The starting design is a 68-residue helical minibinder, modelled against the ribosomal protein S18 acetylase RimI from Cytophagia.

Target sequence: MNTAVTIRNANLDDAALLAELGWKTFYETFAPLNNEADVKLYVDKNFTTERLIQELEDPHAIFLIAQAGDTVAGYAKLRTQLNPDAPPDTVSIELERIYSDRDFLGKSVGKTLMQASIDLAKQRGCDTLWLGVWEFNPRAIAFYEKWGFEKFSSHPFLLGTDLQTDLLYKKKLT

Starting binder: IKEKMEELLNIEAKNLKEAYELIEKFYEYLKEQDLSPEELEDEMIEFMEALSEKYNLDKYFIRSLKSR

Predicted structure:
Amino acid sequence: MNTAVTIRNANLDDAALLAELGWKTFYETFAPLNNEADVKLYVDKNFTTERLIQELEDPHAIFLIAQAGDTVAGYAKLRTQLNPDAPPDTVSIELERIYSDRDFLGKSVGKTLMQASIDLAKQRGCDTLWLGVWEFNPRAIAFYEKWGFEKFSSHPFLLGTDLQTDLLYKKKLT
Amino acid sequence: IKEKMEELLNIEAKNLKEAYELIEKFYEYLKEQDLSPEELEDEMIEFMEALSEKYNLDKYFIRSLKSR
């Protein structure tokens, strides 16, 4: 019997959990295709309890946690602050992070998080949801294209010492 | 390193794409310097911060170039 995936908002008590989950899911996603030292430099700097407390205290950041029963299976972070890379002439919100624990592959965690992110964007009156994705991540790009995202731009991304390119995708919300 | 940073900061970027090109130029310069990984990353962050100050961009802009 499949345990349904549910979504909840995060709060400050989730900071350590999100640091651990963020570290794990980022590392699992990027370490196979990158220099391990660059990935380690990135995750050790960006996924600490201290950093997640700061992010959770930011009124422009919203965290969603996906659970299968009592087990955390993924998370998403949305950001409402204006960004010069945002799609022009839109009322947009950024899906800054969306990650599923590898142990839950095939359990629709990514689909549930994406739907919850779209619902949140609509509740806030946004007409557009946008995100960045590493240009060499075809699995993620295919997922976003299935959800109706389209490329509109690109920008640099610094992974440790490696300056990479992220593609920017947007979805019109109806 | 400081002289190169000033040189690039004196170039007028007309739009966001040109600012990104300056980031790439500084990065290529830093790769030629004998820097530790942490030193290279710190110099890149300092340059990105100086660019955002010059063009009056929000500090989130720098963080968005390090968030995925």

The binder's second and third helices lie against the target's loop around P84 and its stretch from H155 to L163. The fourth helix leads into a short tail, whose R68 reaches the target's F30, W134 and F157.

All structures and effects here come from comparing computer predictions, and none is measured. Each trial modifies the reference, meaning the best design so far.

## Trial 1: Y20I

Q: What happens when Y20I puts a branched aliphatic residue on the binder's second helix?

A: The change is predicted to impair binding severely. Y20 hydrogen-bonds to the target's D85 and rests against D85, H155 and P156. Isoleucine keeps only P156, probably because it is too short to span these two parts of the target, and it has no hydroxyl to offer D85.

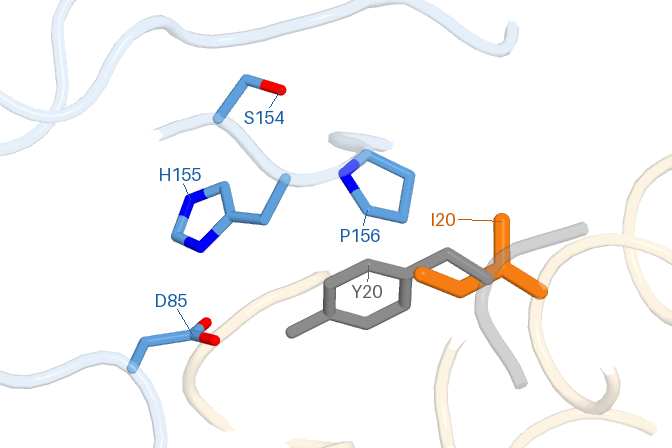
Y20I beside the target's D85, H155 and P156, with the old side chain gray, the new one orange and target residues blue. Only one of the repeated predictions is pictured each time, with dashes for its possible hydrogen bonds; the discussion ignores those that don't recur across predictions.

## Trial 2: R63M and R68N

Q: How does the binder fare with R63M in its fourth helix and R68N at its tip?

A: It is expected to be a much weaker binder. The pose shifts, and M63 gives up a salt bridge to the target's E55 for a backbone hydrogen bond to its Y42. N68 leaves the target's aromatic cluster and D166, settling by Y99 and Y144. This trial cannot apportion the loss between the changes.

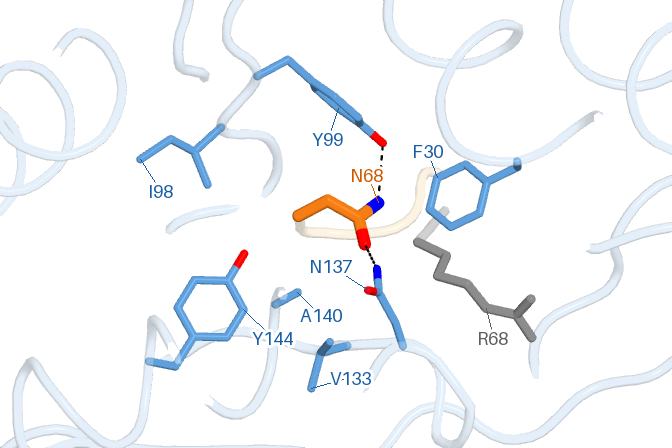
R68N near the target's F30, Y99 and Y144, with the old binder laid onto the new pose.

## Trial 3: R63H

Q: What does R63H do on its own?

A: It is predicted to be neutral. R63 pairs with the target's E55 but also sits near its positive R51, K77 and R79. Histidine instead touches the target's R79 and hydrogen-bonds to E96. The lost salt bridge may be offset by this bond and by reduced repulsion.

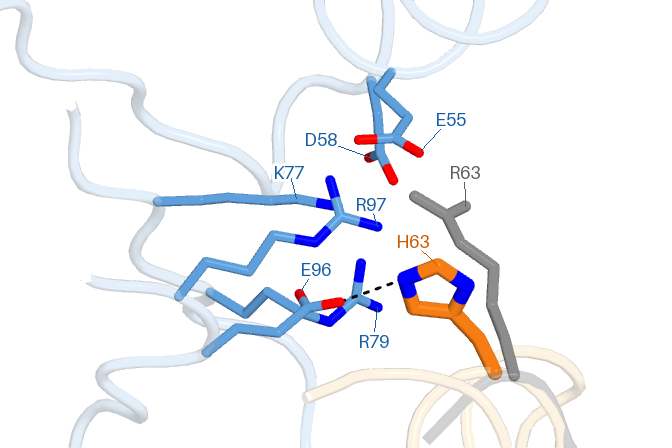
R63H among the target's E55, K77, R79 and E96.

## Trial 4: Y27L and Y60F

Q: What follows from replacing two tyrosines, with Y27L in the second helix and Y60F in the fourth?

A: Together they are predicted to impair binding. Y27 hydrogen-bonds to the target's backbone at T161 and L163, whereas leucine merely touches L163. F60 keeps the tyrosine's contacts with the target's R79 and Q81 and adds D58. Position 27 looks the likelier cause, though neither change is isolated.

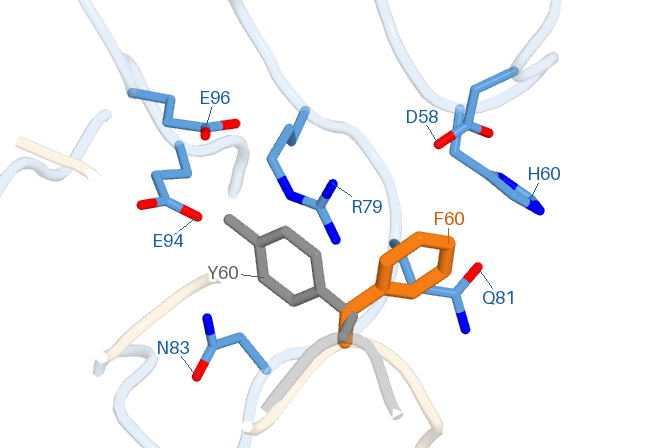
Y60F beside the target's D58, R79 and Q81.

## Trial 5: Y20F

Q: What if Y20F removes only the hydroxyl?

A: A weaker binder is expected, though the drop is smaller than with isoleucine. The ring still lies against the target's H155 and P156, but contact with D85 disappears. Read alongside trial 1, this suggests that both ring and hydroxyl contribute.

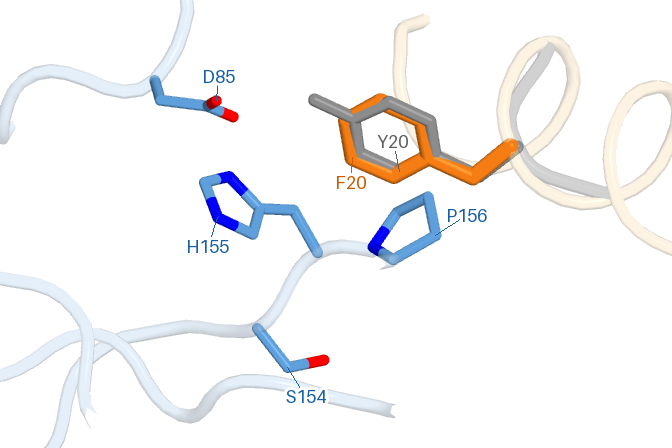
Y20F with the target's D85, H155 and P156.

## Trial 6: S67T

Q: How does the tail respond to S67T?

A: The extra methyl group is predicted to be neutral. Serine hydrogen-bonds to the target's E96. Threonine loses that bond but touches both E96 and R97, apparently an even trade.

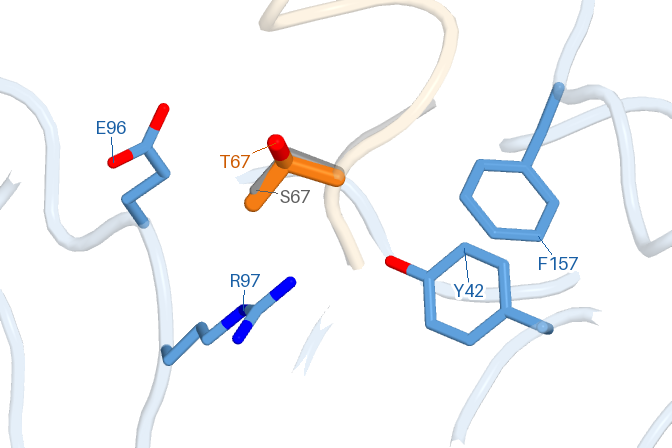
S67T next to the target's E96 and R97.

## Trial 7: Y27F

Q: What is the effect of removing another hydroxyl, with Y27F?

A: Predicted binding is essentially unchanged. The hydrogen bonds to the target's backbone go, but the ring still covers T161, D162 and L163, and the binder's E24 and P37 pick up nearby contacts. The hydroxyl seems dispensable here.

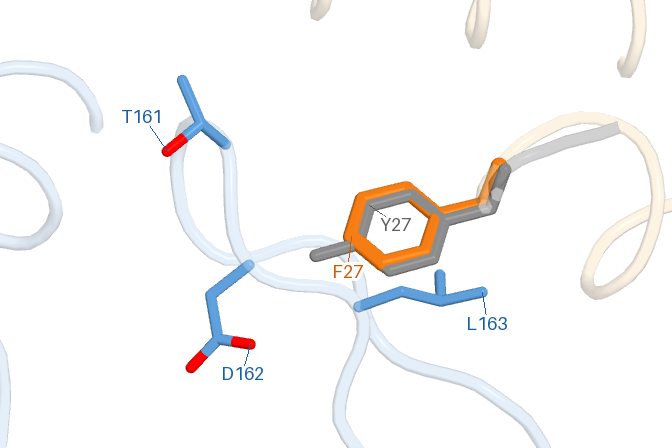
Y27F against the target's T161, D162 and L163.

## Trial 8: R68N

Q: What does R68N do while R63 stays in place?

A: Alone, it is predicted to be neutral. Arginine nestles against the target's F30, W134 and F157, hydrogen-bonds to Y99 and Q164, and forms a salt bridge with D166. Asparagine abandons all this and only grazes the target's L105 and R139. The pose shifts, and a new salt bridge from the binder's D58 to the target's R79 may compensate, but the contacts do not fully explain the result.

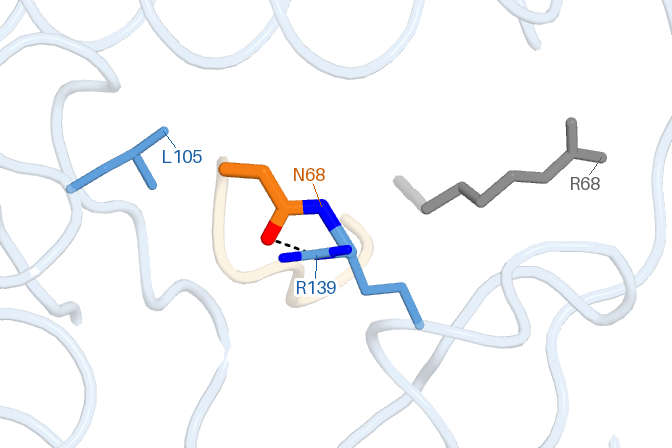
R68N near the target's L105 and R139, with the old binder laid onto the new pose.

## Trial 9: L16V

Q: How does shortening a side chain in the second helix, with L16V, affect the design?

A: The variant is expected to bind about as well as the reference. Valine retains leucine's contact with the target's P84 and loses the one with D85, which appears to matter little.

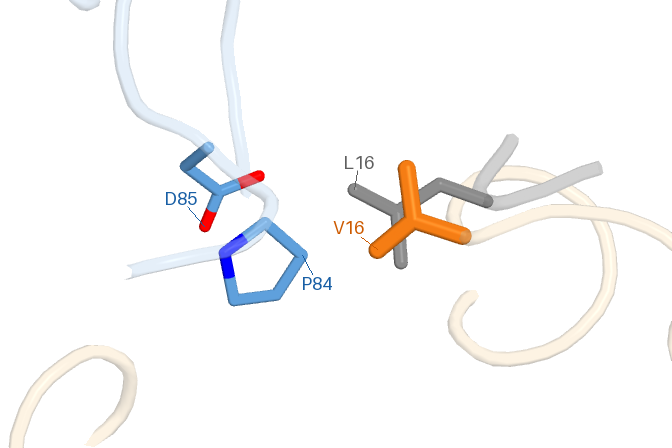
L16V beside the target's P84 and D85.

## Trial 10: P37M

Q: What comes of P37M in the third helix?

A: This change is predicted to improve binding. Proline only brushes the target's L41 and T161, while methionine reaches A37, D38 and T161. Its long, flexible side chain plausibly fills unused space between a target helix and the T161 loop. This design becomes the reference.

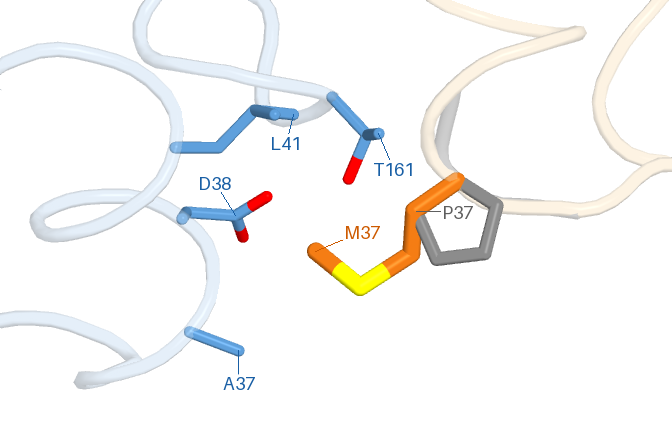
P37M among the target's A37, D38, L41 and T161.

## Trial 11: Y27H

Q: What does the smaller, polar ring of Y27H do?

A: It is predicted to be beneficial, and is carried forward. Histidine keeps the hydrogen bond to the target's T161 backbone and the contact with L163, while shedding tyrosine's other interactions. A compact ring may fit this loop more comfortably, but the contacts alone do not account for the gain.

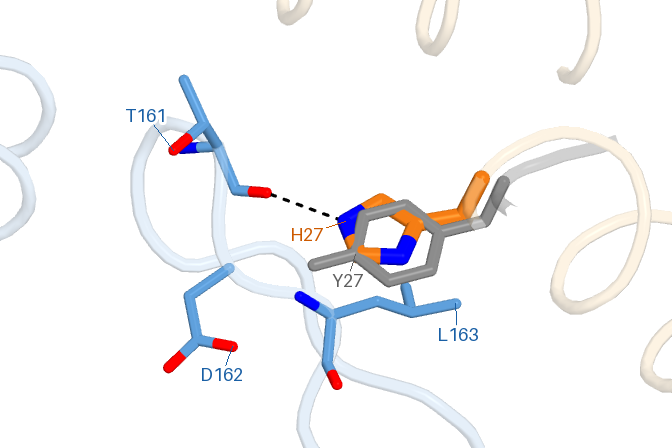
Y27H facing the target's T161, D162 and L163.

## Trial 12: M37R and K66F

Q: What happens when M37R is combined with K66F in the fourth helix?

A: The pair is predicted to be neutral. R37 turns methionine's contact with the target's D38 into a salt bridge and hydrogen-bonds to T161. F66 keeps the backbone hydrogen bond to the target's Y42 and adds contact with L158. These extra interactions bring no net predicted benefit, so the reference stands.

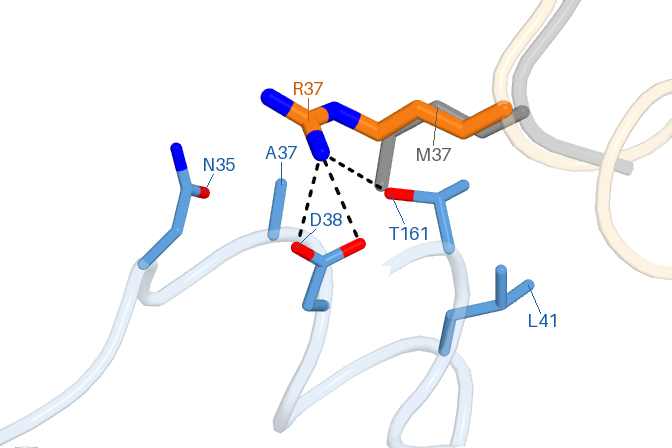
M37R beside the target's A37, D38 and T161.

## Trial 13: L65F and R68K

Q: How does the binder's C-terminal end take L65F together with R68K?

A: The result is expected to be a weaker binder. L65 rests against the target's H155 and P156 and makes a backbone-to-backbone hydrogen bond with L158. In the shifted pose, F65 simply touches L158, and K68 finds no stable partner despite keeping arginine's charge. Either change could be responsible.

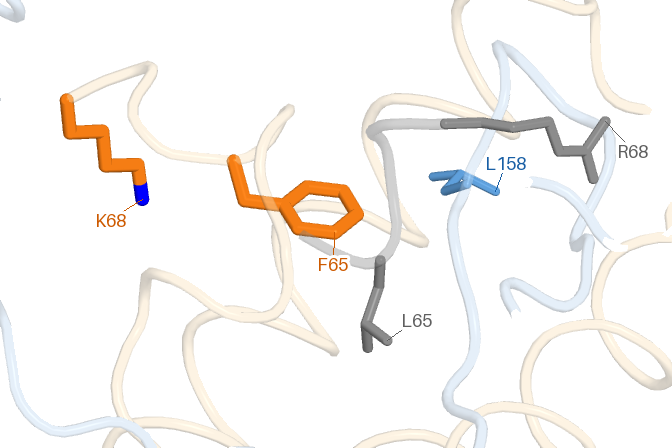
L65F and R68K with the target's L158, the old binder laid onto the new pose.

## Trial 14: H27W

Q: What if H27W enlarges the ring at position 27?

A: No real difference in binding is predicted. Tryptophan preserves the hydrogen bond to the target's T161 backbone and the L163 contact, and also touches D162. Like histidine, it has a ring NH to donate, which may be why they perform alike. H27 stays.

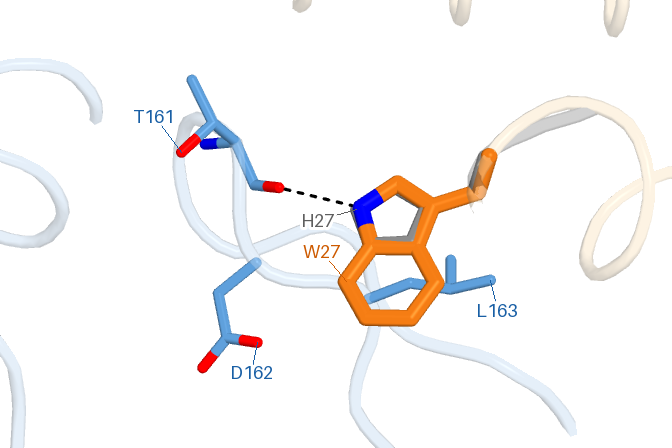
H27W against the target's T161, D162 and L163.

## Trial 15: L65D

Q: What does a negative charge do at position 65, through L65D?

A: It is predicted to be deleterious. The pose shifts, and leucine's contacts with the target's H155, P156 and L158 vanish. Aspartate forms a salt bridge with the target's R97 but also lands near the negative E96. That seems a poor exchange for a nonpolar fit and a backbone hydrogen bond.

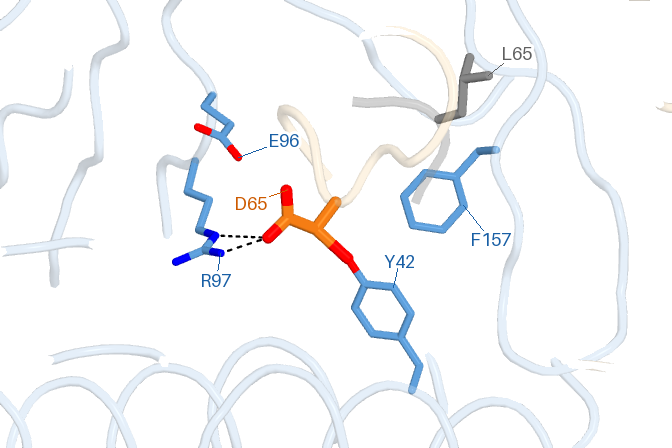
L65D near the target's Y42, E96 and R97, with the old binder laid onto the new pose.

## Trial 16: E41N and R63E

Q: What is the effect of E41N in the third helix plus the charge reversal R63E?

A: Jointly they are predicted to improve binding, and both enter the reference. N41 replaces a salt bridge to the target's K45 with a hydrogen bond, and adds another to the G160 backbone. R63 by now only skims the target's R51 and R79, whereas E63 forms a salt bridge with R51. An acid plausibly suits this basic patch, but neither change can be credited alone.

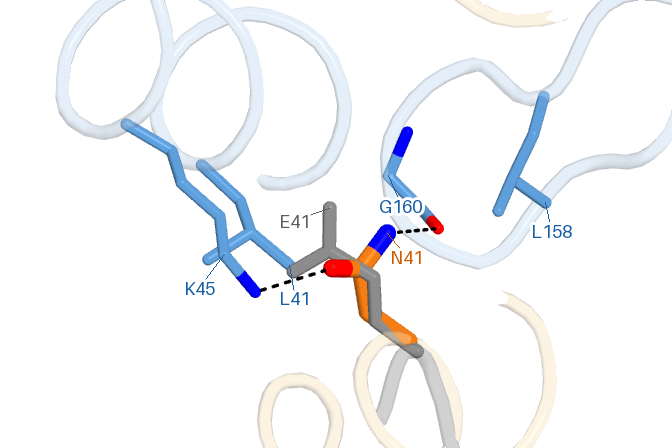
E41N among the target's L41, K45 and G160.

## Trial 17: R68H

Q: How does an aromatic residue at the tip, R68H, compare?

A: The model predicts impaired binding. Histidine stays against the target's F30, W134 and F157, adds F26, and hydrogen-bonds to Q164 and D166. However, the D166 salt bridge and the backbone hydrogen bond to Y99 are gone. Arginine's charge and reach may matter while the tail occupies this pocket, although R68N was tolerated in a different pose.

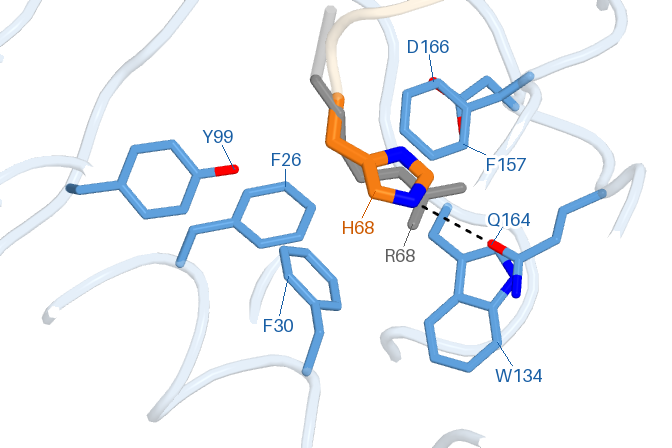
R68H surrounded by the target's F26, F30, W134, F157, Q164 and D166.

## Trial 18: E24R and K66I

Q: What happens with E24R in the second helix and K66I in the fourth?

A: This design is expected to be a stronger binder, and both changes are kept. R24 touches the target's L163, as glutamate did. I66 keeps the backbone hydrogen bond to the target's Y42 while removing a positive charge near R51. The binder's S64 and S67 also gain hydrogen bonds to the target's H155 and R97, respectively. Less repulsion and a better-seated tail may explain the gain, but the changes are not separated.

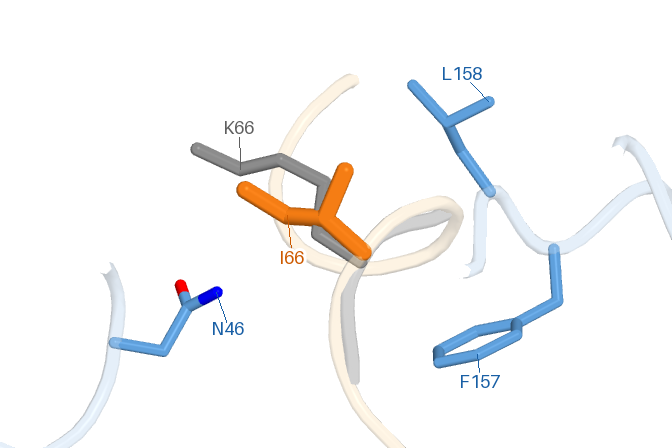
K66I near the target's N46, F157 and L158.

## The resulting design

The best design overall comes from trial 18 and carries E24R, Y27H, P37M, E41N, R63E and K66I. It is predicted to bind far better than the start, with a confidently modelled interface.

Final binder: IKEKMEELLNIEAKNLKEAYELIRKFHEYLKEQDLSMEELNDEMIEFMEALSEKYNLDKYFIESLISR

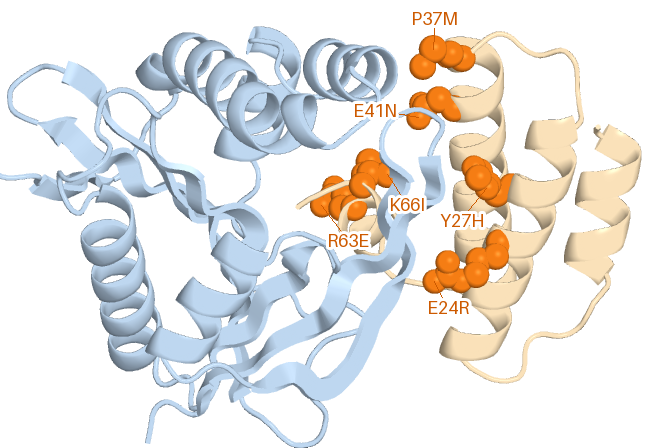
The final complex, with the target pale blue, the binder pale orange and side chains that differ from the start as orange spheres.

## What this target wants

The predictions favor tyrosine at binder position 20, bridging the target's D85 and its H155 and P156, and leucine at 65, lying along the same strand. At 27 they favor a ring that can hydrogen-bond to the target's T161 backbone, such as histidine or tryptophan. At 37, a long side chain reaching the target's A37, D38 and T161 does well. Arginine is the preferred occupant of the aromatic pocket beside the target's D166, though the neutral R68N result shows that the model does not strictly require it.

With less certainty, because they arrive in pairs, the predictions favor N41 with E63 and R24 with I66. This suggests keeping positive charge away from the target's basic patch around R51 and R79. Binder positions 16 and 67 tolerate the conservative changes tried. The predictions argue against removing the ring or hydroxyl at 20, placing aspartate at 65 or histidine at 68, and making the paired changes R63M with R68N, Y27L with Y60F, or L65F with R68K.